# Mutations in a minibinder against a DUF4178 domain-containing protein

The target was a DUF4178 domain-containing protein from Gammaproteobacteria.

Target sequence: MHLKPKTPKKINGRVKSLIQELNLDHKNSTFLRLTARDKSYRAGYCFNNCELESKKTGAKVVYGWQIWEDPKKSFIEAEFHAVIKENGSLLDISPRQTGEEKILFIEDSLRSSGRKSDDAWYSWTNLKMINGFVAETVKECEVVELDETYSELRILEG

Starting binder sequence: MEVSEEDYEEIKIFARYLKSVYKHYKNGEISEEEFEAHLYSLLDRLEDYDDDVIIVFIIEAIEELR

In silico complex, binder last:
């Protein structure tokens, strides 16, 4: 059976270890539900979605990690993500292809993303852990938009 | 041997996990018994894959451990 990572049901030991590996405090994590906004916001384009919302409403863009786990495989990962902050509350405005109703999110003020150029975003690769051991480390990367439906990830450290 | 891209990406994650555990064992940070427990855990997880995929895993694990 393949990996099928889903939102953790609670902040368990694997979640705490993952967040500690990011040098963050798990007490700052929160569950976020999708807040429906503009129908044009696309799954897989959270940076663009949040940039557009910020331009439209003045809301701040907040960067951090969404956390996924597959308990049967003792697998957990953090995926770099963007949400907005509106009236003191974090709101996830990006649709999910998998149909997940909510995510587990933790803010990371030390690692930001942003538009690097007209066609590139500065970003970070997923942290992946199995049984408390790091399988893949976080690396600096660039997401280069090659057309409307395709982008390329370019590792900056290697 | 035909291994799907999804299977290939997953076994690379498992191979990197093995590398991480072995590095800790080699550095004296975990015992031989703890290392063996992780190997059995890995075998249980690999049980879900076809033999062709497991063979590719072995090749990838060898490359990671070099």
């Amino acid at each position: 059976m393949h990996l099928k990572p889903k939102t953790p049901k609670k902040i368990n030991g694997r979640v705490k270890s993952l967040i500690q590996e990011l040098n963050l405090d798990h007490k700052n994590s929160t569950f976020l539900r999708l807040t429906a906004r503009d129908k044009s916001y696309r799954a897989g384009y959270c940076f663009n979605n949040c940039e557009l919302e910020s331009k439209k409403t003045g809301a701040k863009v907040v960067y951090g990690w969404q956390i996924w786990e597959d308990p049967k495989k003792s697998f957990i990962e953090a995926e770099f993500h963007a949400v907005i902050k509106e009236n003191g509350s974090l709101l996830d405005i990006s649709p999910r292809q998998t149909g997940e109703e909510k995510i587990l999110f933790i803010e990371d003020s030390l690692r930001s993303s942003g538009r690097k150029s007209d066609d590139a975003w500065y970003s970070w690769t997923n942290l992946k852990m199995i049984n408390g051991f790091v399988a893949e480390t976080v690396k600096e990367c660039e997401v280069v938009e090659l057309d409307e439906t395709y982008s390329e990830l370019r590792i900056l450290e290697g | 041997m035909e291994v799907s891209e999804e299977d290939y990406e997953e076994i690379k994650i498992f191979a990197r996990y093995l590398k991480s555990v072995y590095k800790h064992y080699k550095n004296g940070e975990i015992s031989e018994e703890e290392f063996e427990a992780h190997l059995y855990s890995l075998l249980d997880r690999l049980e879900d894959y076809d033999d062709d995929v497991i063979i590719v895993f072995i090749i990838e694990a060898i490359e990671e451990l070099r």

None of these binders was made or assayed; all structures and binding effects are predictions.

## I13Y

The I13Y variant ranked far worse than the starting sequence and was dropped. Ile13, in the binder's first helix, had rested against the target's strand residues Phe75 and Lys128, whereas the tyrosine variant had no reliable binding mode. The larger aromatic side chain probably did not fit this space.

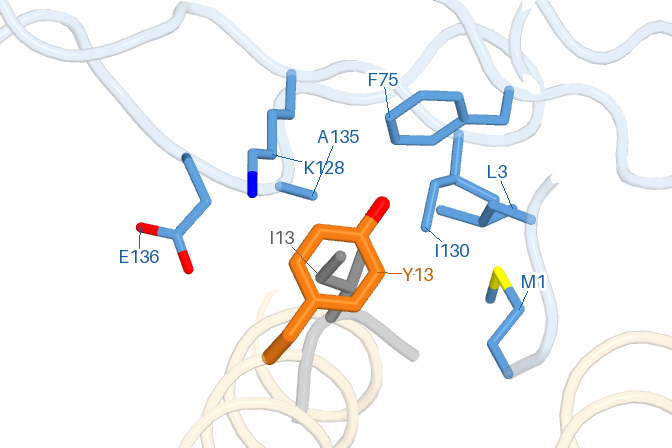
I13Y is shown with the old side chain in gray, the new one in orange, and target residues, including Phe75 and Lys128, in blue. Dashes in these pictures mark polar contacts in a single prediction; the discussion ignores those that don't recur across predictions.

## H38N

Predicted affinity was higher with H38N, and this variant became the parent sequence. His38, in the binder's second helix, had lain against target Phe133, while Asn38 only grazed that ring and target Asn131. The contacts did not explain the gain, although a smaller side chain may have eased crowding.

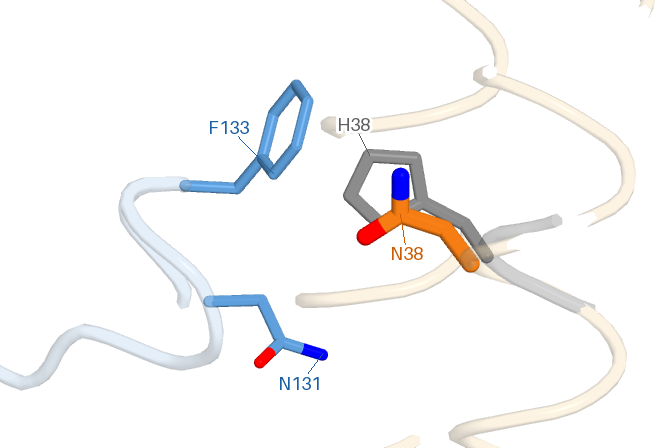
H38N is shown beside target Asn131 and Phe133.

## I13A

I13A ranked far below the parent sequence and was not kept. Binder Ile13 had contacted target Lys128, and with alanine the complex could not be modelled with confidence. Together with the tyrosine result, this suggested a need for a nonpolar side chain of intermediate size.

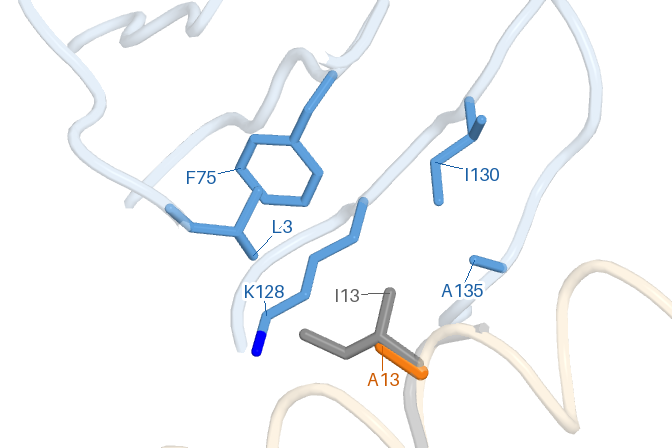
I13A is overlaid on the parent pose near target Phe75, Lys128 and Ile130.

## R16E

With R16E, predicted affinity was far lower, so arginine was retained. Arg16, in the binder's first helix, had lain along target Ala135 and Glu136 and formed a salt bridge with the latter. The variant had no dependable pose, plausibly because it placed a negative charge beside that target glutamate.

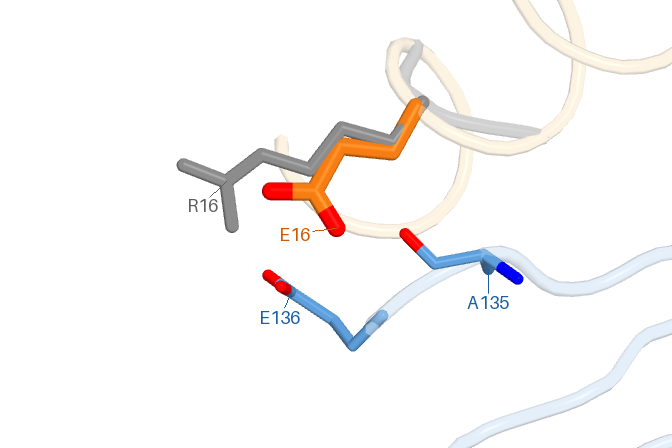
R16E is superimposed on the parent pose beside target Ala135 and Glu136.

## D48E

D48E ranked about level with the parent sequence, which stayed in place. The binder's loop residue Asp48 had formed a salt bridge with target Lys73, whereas the longer glutamate touched target Met1. A hydrogen bond from binder Arg45 to target Ser74 was also lost. These interactions appeared either to be minor or to offset one another.

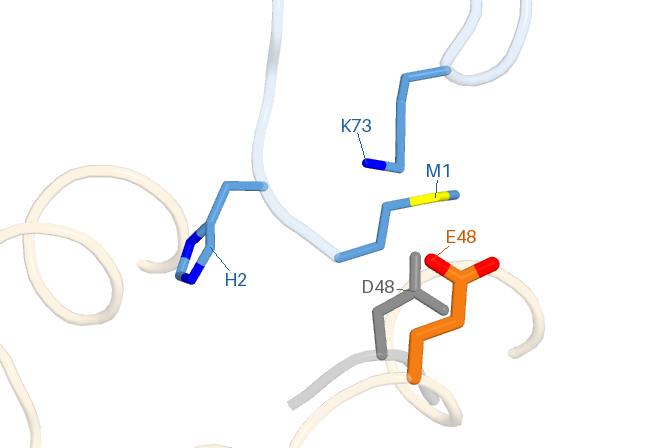
D48E is shown with target Met1, His2 and Lys73.

## H24Q

The H24Q variant ranked far worse and was set aside. His24, late in the binder's first helix, had sat against target Phe133, and glutamine left the binder without a reliable placement. A flexible amide was apparently a poor substitute for a flat ring beside this aromatic residue.

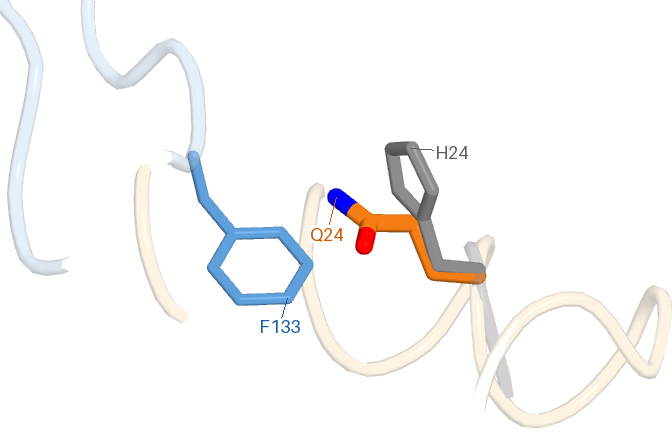
H24Q is laid onto the parent pose next to target Phe133.

## D48H

Predicted affinity was essentially unchanged by D48H, which was not adopted. Like glutamate, histidine at binder position 48 exchanged the salt bridge to target Lys73 for contact with target Met1. This loop position therefore seemed not to require a negative charge.

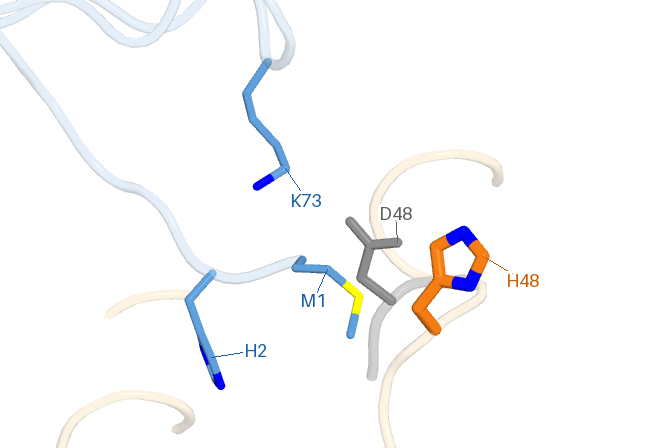
D48H appears alongside target Met1, His2 and Lys73.

## H24W

H24W gave a far lower predicted affinity, and histidine stayed. The contact between binder His24 and target Phe133 gave way to an uncertain binding mode. Since neither glutamine nor the bulky indole could replace histidine, both ring shape and compact size may have mattered.

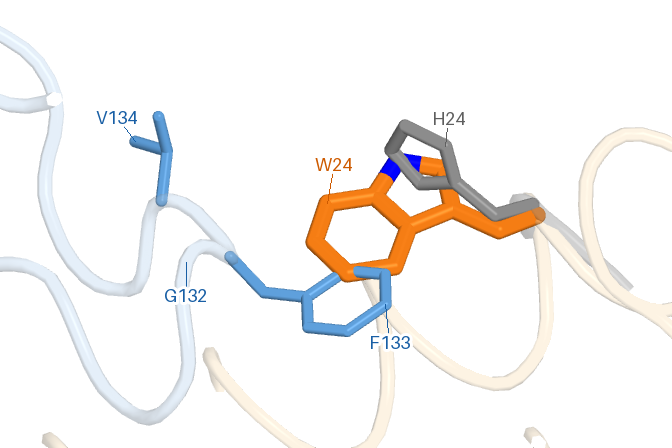
H24W is overlaid on the parent pose near target Gly132, Phe133 and Val134.

## F14Y

F14Y ranked far better and joined H38N in the parent sequence. Both phenylalanine and tyrosine at this position in the binder's first helix lay against target Ile130. Elsewhere, binder Arg45 lost its hydrogen bond to target Ser74. The contacts did not account for so large a gain, though the added hydroxyl may have suited a partly exposed site while the ring preserved the nonpolar contact.

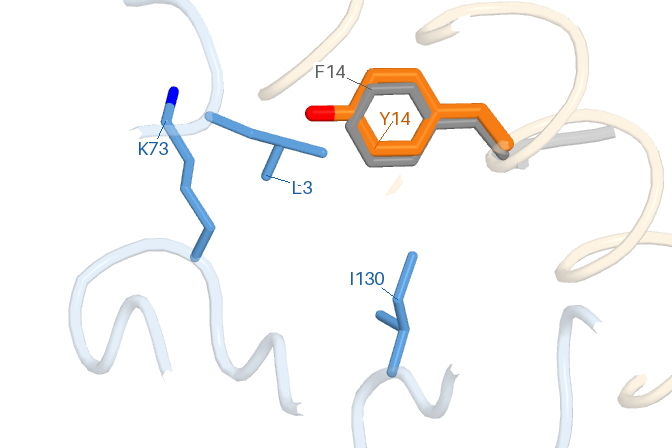
F14Y is shown among target Leu3, Lys73 and Ile130.

## V21D+I30W

The double mutation V21D+I30W ranked far worse and was discarded. Binder Val21, in the first helix, and Ile30, in the following loop, had both touched target Phe133, but the variant could not be placed reliably. A charge beside the ring, an oversized tryptophan or both could have been responsible, as neither mutation was examined alone.

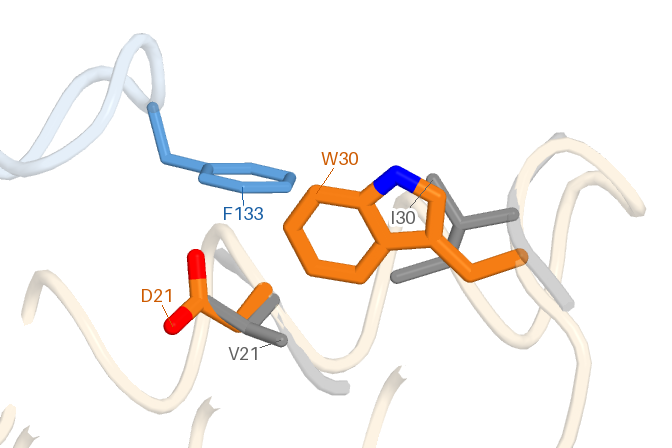
V21D+I30W is superimposed on the parent pose around target Phe133.

## R45G

R45G raised predicted affinity and was carried forward. Arg45, in the binder's second helix, had leaned on target Lys73 and hydrogen-bonded to its backbone, whereas Gly45 bonded to that lysine through its own backbone. Removing a positive charge from beside the lysine may have helped.

Contacts also shifted at the target's N terminus. Binder Glu6 moved from target His2 to Met1, and binder Asp7 lost its hydrogen bond to His2. Binder Glu10 gained contact with Met1 and redirected its His2 hydrogen bond to that residue's backbone.

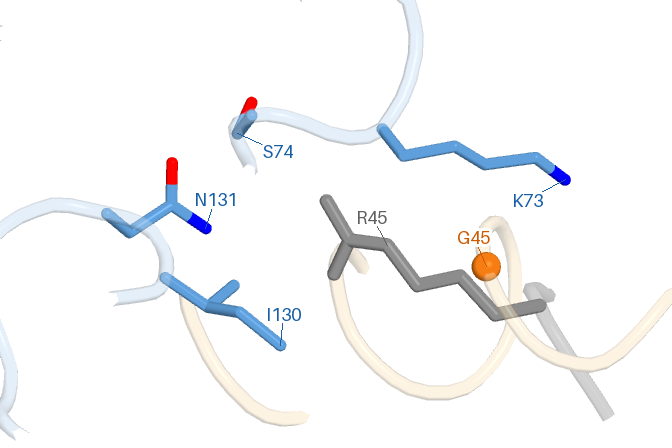
R45G is shown with target Lys73, Ser74, Ile130 and Asn131.

## N38F

Predicted affinity fell sharply with N38F, so asparagine remained. In the parent sequence, binder Asn38 now rested against target Phe133, while phenylalanine yielded no trustworthy pose. The order of asparagine, then histidine, then phenylalanine was consistent with limited room on this side of the target ring.

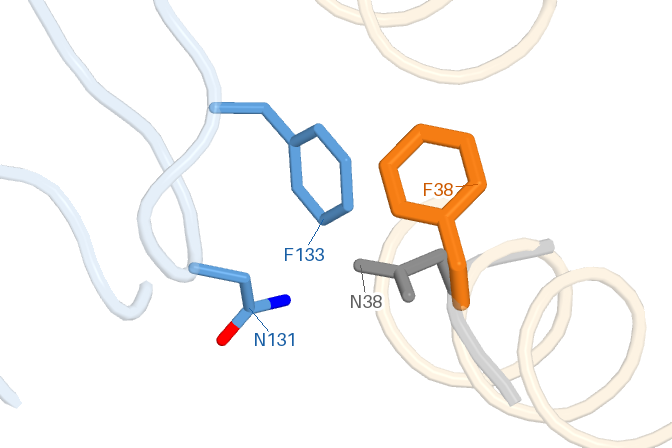
N38F is laid onto the parent pose beside target Asn131 and Phe133.

## E6D+E10Q

E6D+E10Q ranked worse and was not retained. Early in the binder's first helix, Glu6 had reached target Met1, but the shorter Asp6 made no persistent contact. Binder Gln10 still touched target Leu3 and hydrogen-bonded to its backbone, but lacked the contacts that Glu10 had made with target Met1 and His2. Binder Asp7 regained its hydrogen bond to that histidine, while binder Asp48 lost contact with it. A looser hold on the target's N terminus was a plausible cause, though it could not be assigned to either mutation.

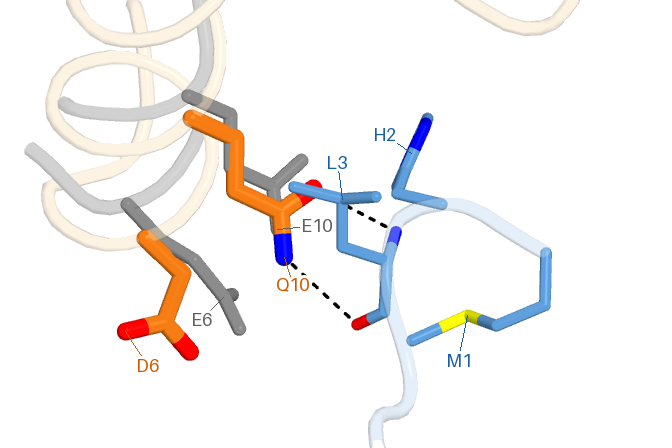
E6D+E10Q is shown near target Met1, His2 and Leu3.

## R16Y+G45F

The R16Y+G45F variant ranked better and became the parent sequence. Binder Tyr16 gave up the arginine's salt bridge to target Glu136 and lay across target Val134, Ala135 and Thr137. Binder Phe45 replaced the glycine's backbone hydrogen bond with packing against target Lys73 and Ile130. Binder Glu6 and Glu10 also left target Met1 and resumed their earlier contacts with target His2.

The added aromatic surface may have outweighed the lost polar interactions, but this comparison did not separate the mutations. It did indicate that the salt bridge was dispensable in this combination.

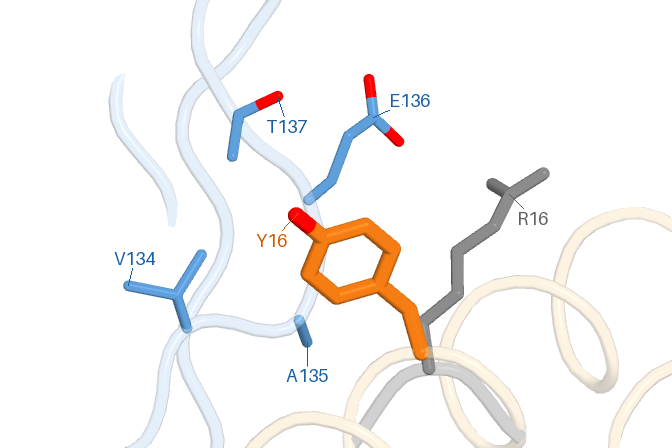
R16Y is shown against target Val134, Ala135, Glu136 and Thr137.

## F45R

F45R, which restored the starting residue, ranked far worse and was rejected. Binder Arg45 again touched target Lys73 and bonded to its backbone, but lacked the phenylalanine's contact with target Ile130. Binder Tyr16 shifted from target Val134 and Thr137 toward Glu136. A hydrogen bond from binder Ser41 to target Asn131 and a salt bridge from binder Asp48 to target Lys73 appeared without making up the loss. Arginine had now ranked below both glycine and phenylalanine, suggesting a cost from its charge as well as from the missing nonpolar contact.

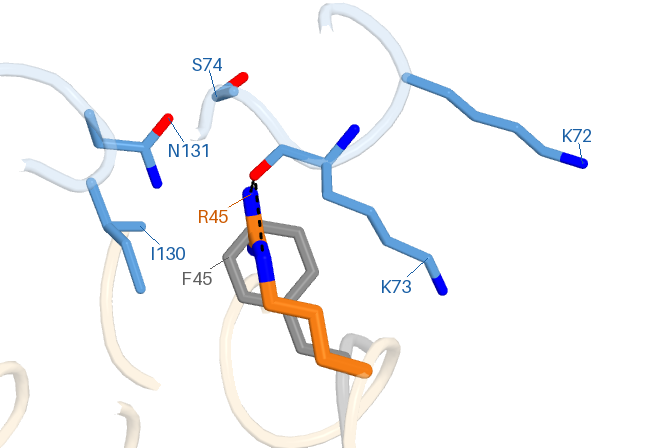
F45R appears with target residues including Lys73, Ile130 and Asn131.

## F45V

Predicted affinity was lower with F45V, and phenylalanine was kept. Binder Val45 contacted target Lys73 but no longer Ile130, and binder Tyr16 lost target Thr137. Binder Ser41 and Asp48 gained the same polar interactions as in F45R. Valine was probably too short to span the site, while its lack of charge may explain why it cost less than arginine.

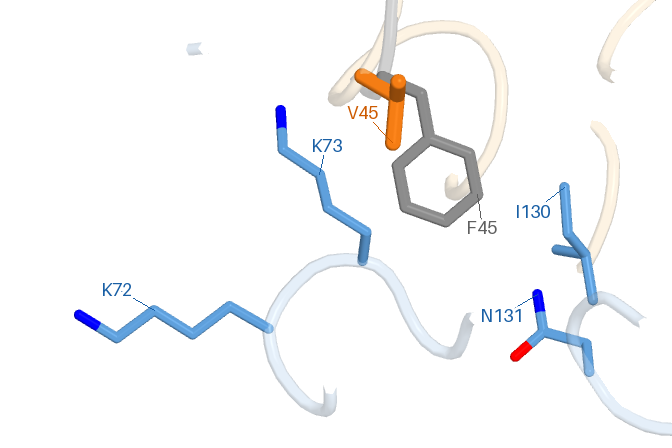
F45V is shown near target Lys72, Lys73, Ile130 and Asn131.

## Y17N

Y17N ranked far below the parent sequence and was dropped. Tyr17, in the binder's first helix, had nestled among target Ile130, Asn131 and Phe133 and hydrogen-bonded to Asn131. No reliable complex emerged with asparagine, which presumably lacked both the reach and the broad surface of tyrosine.

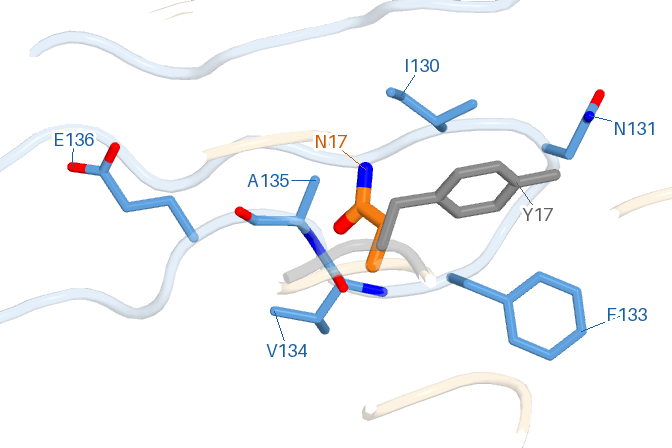
Y17N is overlaid on the parent pose among target Ile130, Asn131 and Phe133.

## E6Q

E6Q left the ranking about the same and was not adopted. Both glutamate and glutamine at binder position 6 rested against target His2, suggesting that this contact did not depend on charge.

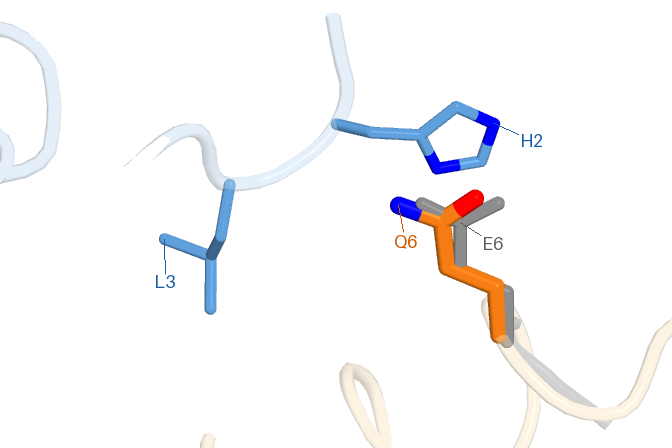
E6Q is shown beside target His2 and Leu3.

## F14Y+R16Y+H38N+R45F

The best design overall carried F14Y+R16Y+H38N+R45F relative to the starting sequence. It ranked far better than that sequence, and its interface was predicted with confidence.

Final binder sequence: MEVSEEDYEEIKIYAYYLKSVYKHYKNGEISEEEFEANLYSLLDFLEDYDDDVIIVFIIEAIEELR

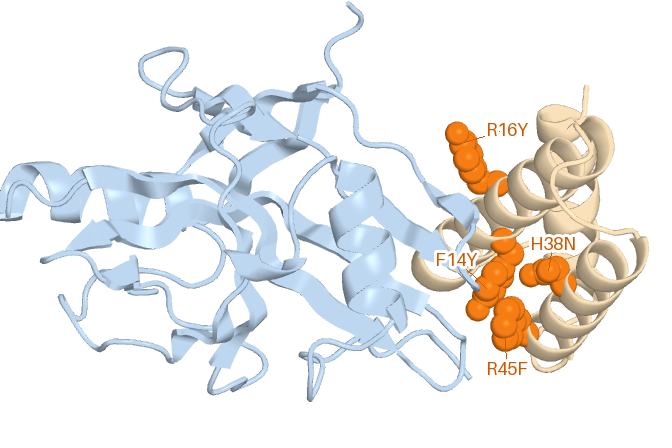
The final complex is shown with the target in pale blue, the binder in pale orange, and the side chains that differ from the start as orange spheres.

The predictions favored aromatic binder residues around target Ile130: tyrosine over phenylalanine at position 14, tyrosine at 17, where it also hydrogen-bonded to target Asn131, and phenylalanine at 45, where it also reached target Lys73. Against target Phe75 and Lys128, they favored the medium-sized, nonpolar Ile13. Binder Tyr16 was accommodated along target Val134, Ala135 and Thr137, although its own contribution was not isolated.

Around target Phe133, the preferred binder had a compact ring at His24 and a small amide at Asn38, and kept the aliphatic pair Val21 and Ile30. Binder Glu10 and Ser20 supplied hydrogen bonds to the backbone of target Leu3 and Val134, respectively, but neither was varied alone. Binder positions 6 and 48 tolerated the loss of their charge.

The predictions disfavored like charges facing each other, as with binder Glu16 near target Glu136 or binder Arg45 near target Lys73. They also argued against shrinking binder positions 13 and 17, and against placing bulkier aromatic side chains at 13, 24 and 38.